Scientist: The target is a SUF system NifU family Fe-S cluster assembly protein from Hydrogenedentes bacterium: MADSRNLYEQVILDHNKNPRNYGKPAAADTIIDGLNPLCGDSFKIYVAFQNDVIECLHFEGDGCALSKASASLMTVLLEGKTREAALELEEALAAMLKSSPDTPVDESILGPLAAFSGVREYPTRIKCVMVAWQALAAAFSNRR

The starting binder is a nanobody, numbered sequentially: EVQLVESGGGLVQAGGSLRLSCVASGIISLPGKVAWYRQPPGNERDWVATIVGSRTDYADSVKGRFTVSRDNAKNTLYLQMNSLEPEDTATYYCWDLLFNIWGQGTLVTVSS

The two are predicted to dock like this:
Amino acid sequence: MADSRNLYEQVILDHNKNPRNYGKPAAADTIIDGLNPLCGDSFKIYVAFQNDVIECLHFEGDGCALSKASASLMTVLLEGKTREAALELEEALAAMLKSSPDTPVDESILGPLAAFSGVREYPTRIKCVMVAWQALAAAFSNRR
Amino acid sequence: EVQLVESGGGLVQAGGSLRLSCVASGIISLPGKVAWYRQPPGNERDWVATIVGSRTDYADSVKGRFTVSRDNAKNTLYLQMNSLEPEDTATYYCWDLLFNIWGQGTLVTVSS
């Protein structure tokens, strides 16, 4: 009954301890800086595209457990997606985090990101979850 | 608990075909990168193919013979193996990057 929630909490712990796609890749088209001074988060995000598809998405830097796990999940969930699909997922995550803690979360849309739903009770932590996502979204939205 | 279970292995003559399946349970869908690996008898585990989104990548030794695909409605990944050679004899595993989990494997034996 609580299996998916426990699963996702363990995923957050694992992604903090063993971040995916961590470190500078061999090649990147764009390097994006993500900063959240409130938590001391400082990330570099490395993106390479094949046409409109995210071919490579890596990150490195320092941050709190929530920001590091969120950045790691971002790299896994967005690899292979178009820029538009990436922006849609960022928007869905942001909308969930802004919703009332009593609002049901749609796991079919958010997948493992639903594990961050408890952060809604701690508004100062929302920025920690969003720092990498917002940096990426800003960079993607400003592309000409 | 997320689990991956491979199936479809067996004995086949050289030149034959097999279709392997990797079924994920404990989650609605696998949301990221999944790969096939194989371990020949007495050897290390080797990368075979990766699928992420609609993109697929293959080891040189299997290009043109193997095709990886995904059925999201069934939460299943497939490895279609054609023109099998004795060198393809191995236990085949699927692996998921997000959860960092492996299946138990399915044995493929290709006889000459």

Where does it sit?

Colleague: Its CDR3 meets a largely hydrophobic helical patch of target Leu7, Val11, Leu73, Val76, Leu77 and Pro112, beside His15 and Arg20. CDR1 and CDR2 reach the target's acidic Glu79 and Glu55. All structures and binding changes here are computational predictions, not measurements.

Scientist: Binder Arg55 pairs with those glutamates, Leu97 touches target Arg20 and Val76, and Phe99 touches target Leu7 and Val11. What about isoleucine in place of Arg55, tryptophan in place of Leu97 and isoleucine in place of Phe99?

Colleague: That is predicted to be severely damaging. No reliable pose emerges. Lost salt bridges or reshaped packing could each be responsible.

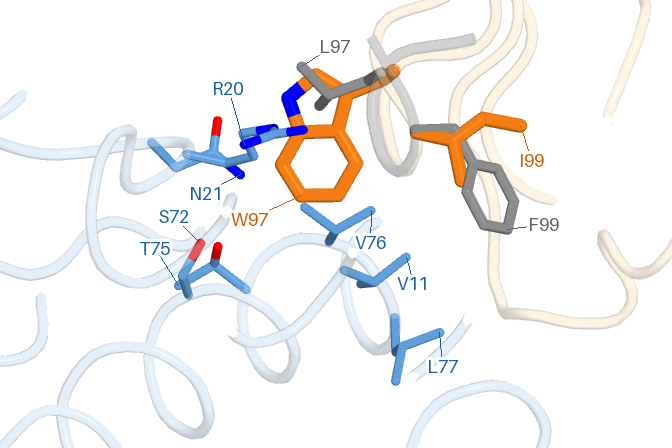
Tryptophan in place of Leu97 and isoleucine in place of Phe99, overlaid on the earlier pose near target Val11, Arg20 and Val76, with old side chains gray, new ones orange and target residues blue. Dashes in these pictures mark polar contacts in a single prediction; the description keeps to bonds found in a majority of the models.

Scientist: And arginine in place of Lys33, which forms a CDR1 salt bridge with target Glu79?

Colleague: The substitution is predicted to be advantageous, so this becomes the template, our best design so far. The bridge persists, though binder Leu98 loses target Leu77. Arginine's broad guanidinium may engage the carboxylate better.

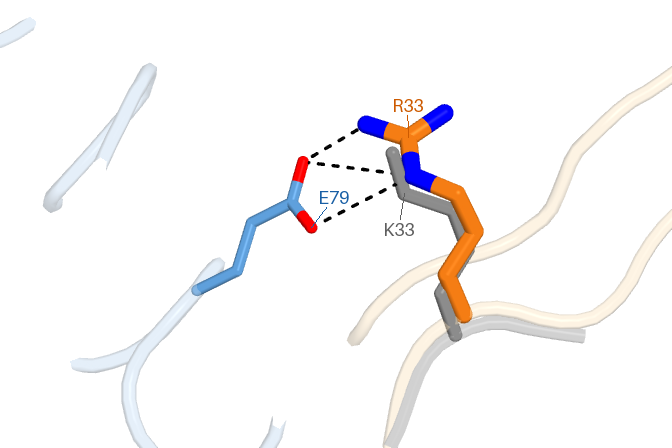
Arginine in place of Lys33, with target Glu79.

Scientist: What about proline in place of Ile28, leucine in place of Arg55 and tyrosine in place of Phe99? Ile28 has no steady contact, Arg55 holds target Glu55 and Glu79, and Phe99 touches target Leu7 and Val11.

Colleague: Together they are predicted to be very damaging. Pro28 finds no partner, Tyr99 keeps the ring's contacts, and Leu55 packs against target Gln50, Val53 and Glu55. Losing arginine's polar bonds may contribute, but the effects aren't separated.

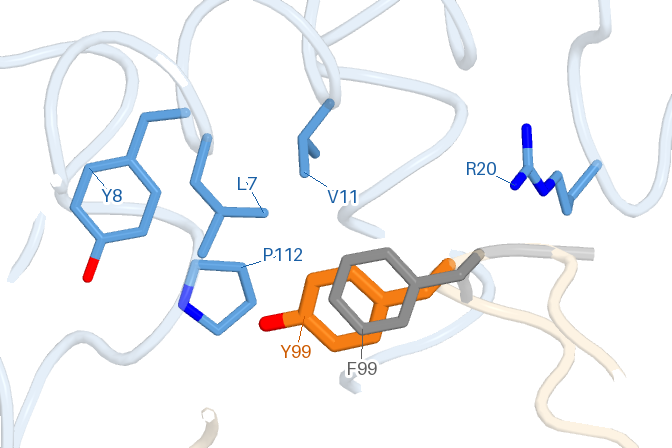
Tyrosine in place of Phe99, near target Leu7, Tyr8 and Val11.

Scientist: Then tyrosine in place of Phe99 alone, at that Leu7 and Val11 patch?

Colleague: It too is predicted to be severely damaging. Tyr99 keeps both partners and adds target Pro112, so the contacts don't explain the loss.

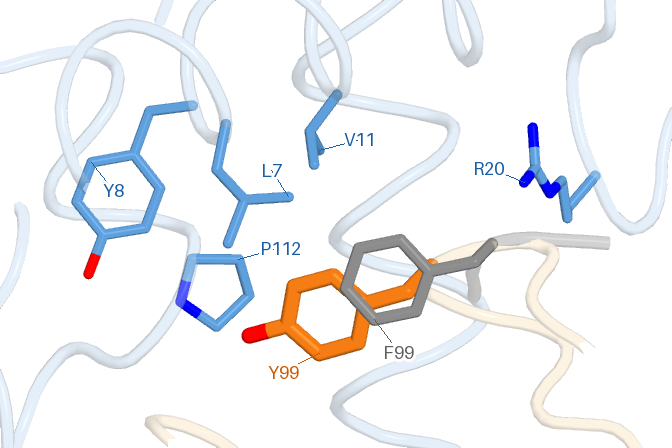
Tyrosine in place of Phe99, near target Leu7, Val11 and Pro112.

Scientist: Binder Arg33 and Val52 both meet target Glu79. Suppose we put asparagine in place of Arg33 and lysine in place of Val52?

Colleague: The pair is predicted to be highly damaging, leaving no dependable pose. A positive charge at 52 apparently cannot replace the original bridge and valine's packing.

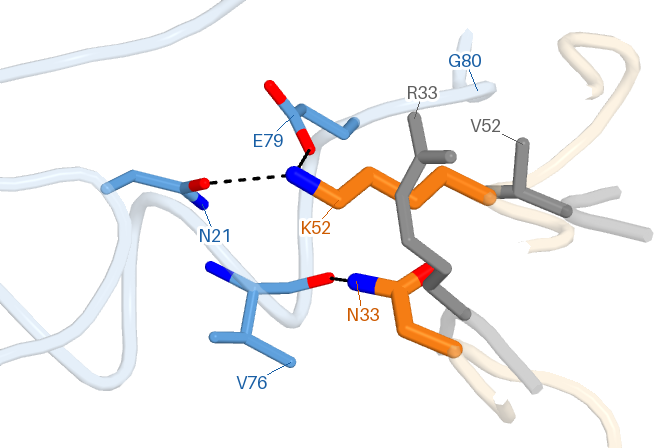
Asparagine in place of Arg33 and lysine in place of Val52, near target Asn21 and Glu79.

Scientist: How about phenylalanine in place of Gly32, aspartate in place of Leu97 and isoleucine in place of Phe99? The glycine grazes target Val76, Leu97 packs against Arg20 and Val76, and Phe99 against Leu7 and Val11.

Colleague: This design is predicted to be severely damaging, and its placement is uncertain. Crowding at 32, charge beside Val76 or the missing ring at 99 might each hurt.

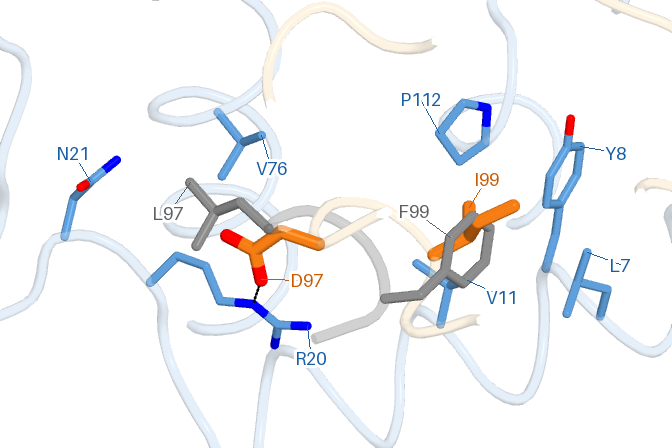
Aspartate in place of Leu97 and isoleucine in place of Phe99, near target Val11, Arg20 and Val76.

Scientist: And lysine in place of Arg33, the partner of target Glu79, with asparagine in place of Leu97, which rests on target Arg20 and Val76?

Colleague: That is predicted to be strongly damaging. Lys33 still bridges, and Asn97 keeps the backbone hydrogen bond to Arg20 but loses the packing. Giving up hydrophobic contact probably adds to the cost of returning to lysine.

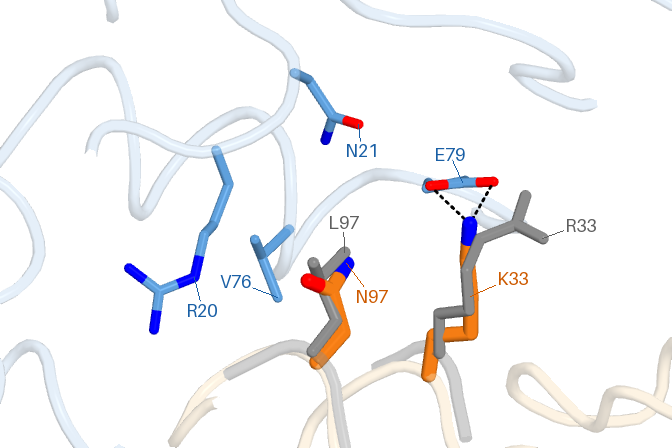
Lysine in place of Arg33 and asparagine in place of Leu97, near target Arg20, Val76 and Glu79.

Scientist: What of isoleucine in place of Pro31, which lies against target Leu77?

Colleague: It is predicted to be damaging. Ile31 only brushes target Leu77 and Lys81, although binder Ile27 gains target Ser4. In this template, proline seems to seat the loop better.

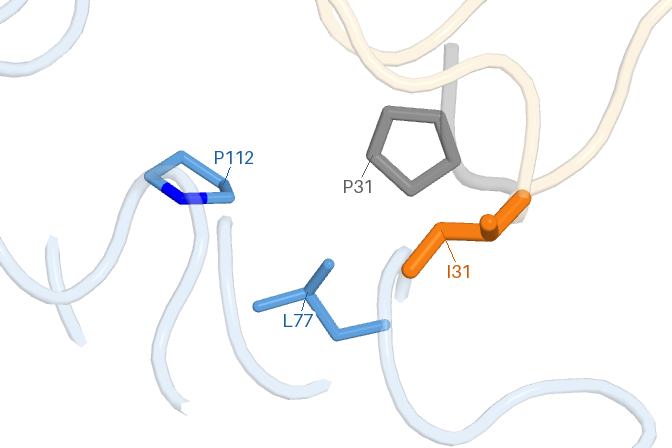
Isoleucine in place of Pro31, near target Leu77 and Pro112.

Scientist: Consider histidine in place of Arg55, threonine in place of Leu98 and threonine in place of Phe99. Arg55 holds the target glutamates, and Phe99 covers Leu7 and Val11. Leu98 packs against target Leu73, Val76 and Pro112, with backbone hydrogen bonds to His15 and Arg20.

Colleague: The combination is predicted to be severely damaging. No convincing pose remains, plausibly because small, polar threonines cover the hydrophobic patch poorly, though histidine may share the blame.

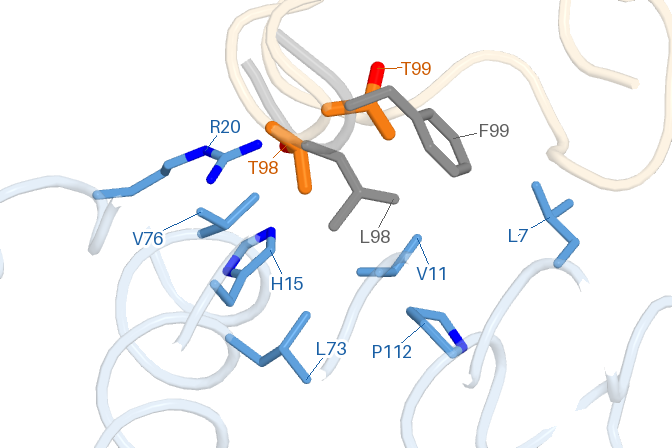
Threonine in place of both Leu98 and Phe99, overlaid on the earlier pose near target Leu7, Val11 and Val76.

Scientist: What about serine in place of Gly32, which skims target Val76, and histidine in place of Arg33, which pairs with target Glu79?

Colleague: These are predicted to be very damaging, with no trustworthy pose. Histidine is shorter and mostly neutral, so it probably cannot sustain the bridge. Serine's share is unknown.

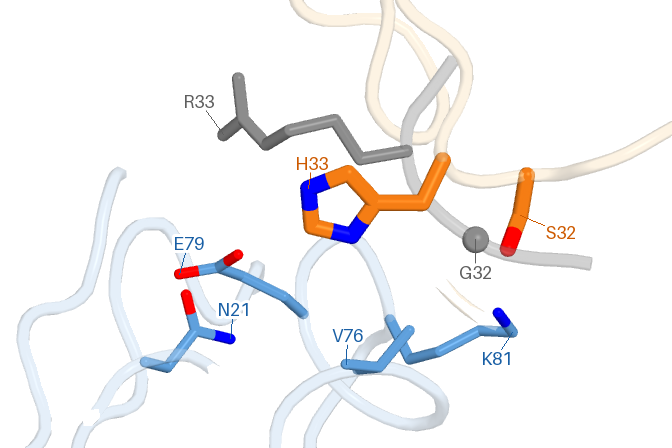
Serine in place of Gly32 and histidine in place of Arg33, near target Val76 and Glu79.

Scientist: Take leucine in place of Arg55, lysine in place of Asp57 and tyrosine in place of Phe99. Arg55 holds the target glutamates, Asp57 has no steady partner, and Phe99 touches target Leu7 and Val11.

Colleague: This design is predicted to be advantageous and becomes the template. Leu55 packs against target Val53 and Glu55, Lys57 just reaches Glu55, and Tyr99 keeps the ring's partners. Binder Ile28 gains target Glu107, and Leu98 regains Leu77.

Scientist: Even though Leu55 and Tyr99 fared badly before?

Colleague: Yes. That design had Pro28 and kept Asp57. Reversing the charge at 57 may suit this acidic surface and offset the lost arginine, but no design isolates it.

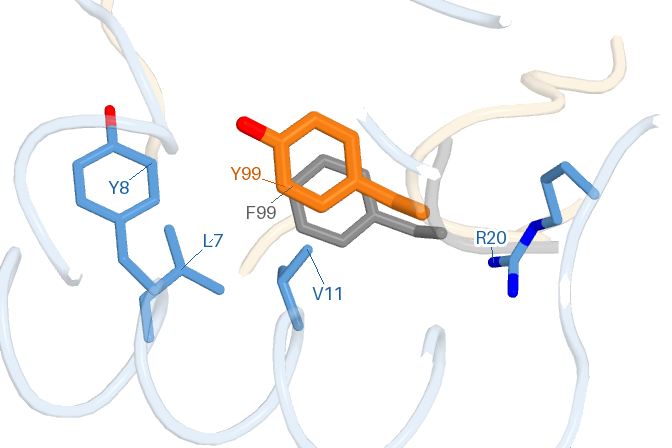
Tyrosine in place of Phe99, near target Leu7, Val11 and Arg20.

Scientist: In CDR1, Ile28 now touches target Glu107, Ser29 has no steady contact, and Pro31 meets target Leu77. What about proline in place of Ile28, threonine in place of Ser29 and isoleucine in place of Pro31?

Colleague: The set is predicted to be damaging. Ile31 keeps Leu77, but Pro28 and Thr29 make no lasting contact. Binder Ile27 gains target Leu7 and Tyr8 while Leu98 loses Leu73, suggesting a less favorable seating.

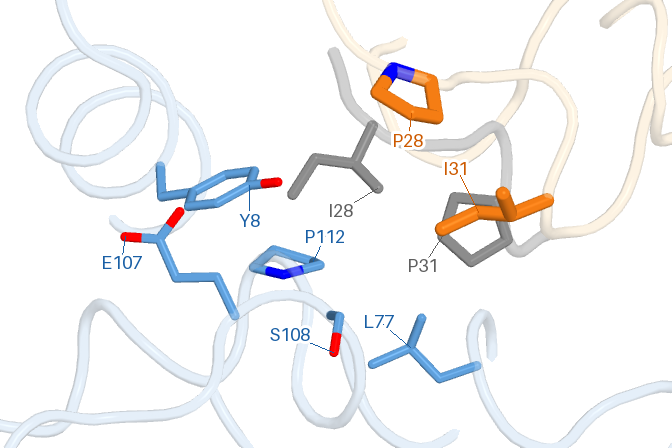
Proline in place of Ile28 and isoleucine in place of Pro31, near target Leu77 and Glu107.

Scientist: And just proline in place of Ile28 and isoleucine in place of Pro31, the residues touching target Glu107 and Leu77?

Colleague: They are predicted to be tolerated, with essentially no change, so the template stays. Pro28 meets target Tyr8, Ile31 meets Leu77 and Pro112, and Lys57 bridges to Glu55, while Leu98 loses Leu73 and Leu77. Gains and losses may cancel. The comparison implicates Thr29 in the previous setback, perhaps through loop shape.

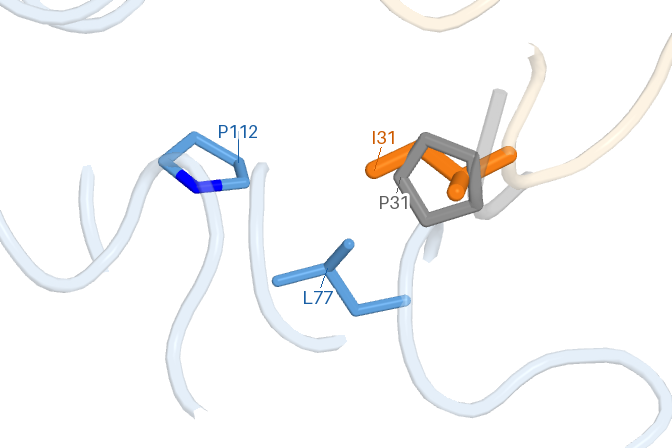
Isoleucine in place of Pro31, with target Leu77 and Pro112.

Scientist: Binder Tyr99 covers target Leu7 and Val11, and Asn100 grazes target Asp14 and Arg20. What about serine in place of Tyr99 and glutamate in place of Asn100?

Colleague: That is predicted to be severely damaging. The pose becomes unreliable. Serine probably leaves the patch uncovered, and glutamate might repel Asp14.

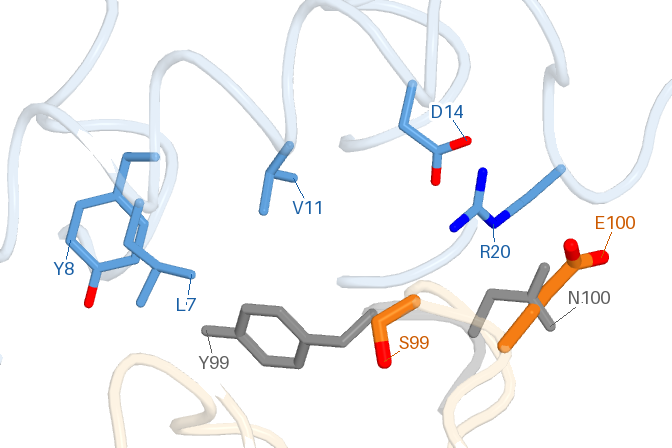
Serine in place of Tyr99 and glutamate in place of Asn100, overlaid on the earlier pose near target Leu7, Val11 and Asp14.

Scientist: How about isoleucine in place of Pro31, against target Leu77, with glutamine in place of Val34, which has no steady contact?

Colleague: The pair is predicted to be advantageous and is carried forward. Ile31 packs against target Pro112 and Lys57 bridges to Glu55, while Ile28 loses Glu107 and Leu98 loses Leu73 and Leu77. Gln34 has no lasting target contact, so any effect is presumably indirect. The contacts don't clearly explain the gain.

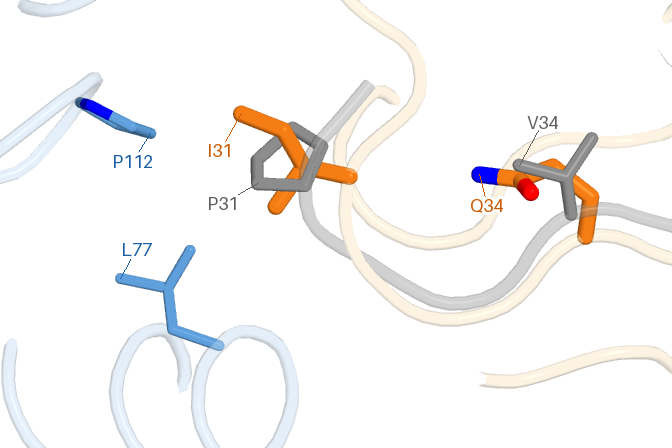
Isoleucine in place of Pro31 and glutamine in place of Val34, with target Leu77 and Pro112.

Scientist: Which design is best overall?

Colleague: That last one, with Ile31, Arg33, Gln34, Leu55, Lys57 and Tyr99. It has a confidently modelled interface and is predicted to bind far better than the start: EVQLVESGGGLVQAGGSLRLSCVASGIISLIGRQAWYRQPPGNERDWVATIVGSLTKYADSVKGRFTVSRDNAKNTLYLQMNSLEPEDTATYYCWDLLYNIWGQGTLVTVSS

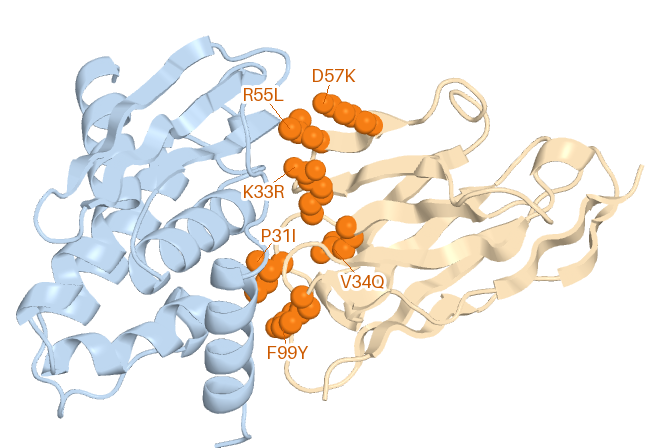
The final complex, with the target pale blue, the binder pale orange and side chains that differ from the start as orange spheres.

Scientist: So what does this target want?

Colleague: The predictions favor a hydrophobic CDR3 flanked by positive charges. Binder Leu97 and Leu98 cover target Val11, Val76 and Pro112 while their backbones hydrogen-bond to His15 and Arg20. An aromatic ring at 99 covers Leu7 and Val11. Target Glu79 suits arginine at binder 33, with Val52 alongside, and target Val53 and Glu55 suit Leu55 accompanied by Lys57.

They disfavor small or polar replacements at binder 97 to 99 and losing the charge at 33, though that evidence comes from combined substitutions. Tyr99 and Ile31 depend on context: each is predicted to be damaging alone in an earlier template, yet both belong to the best design.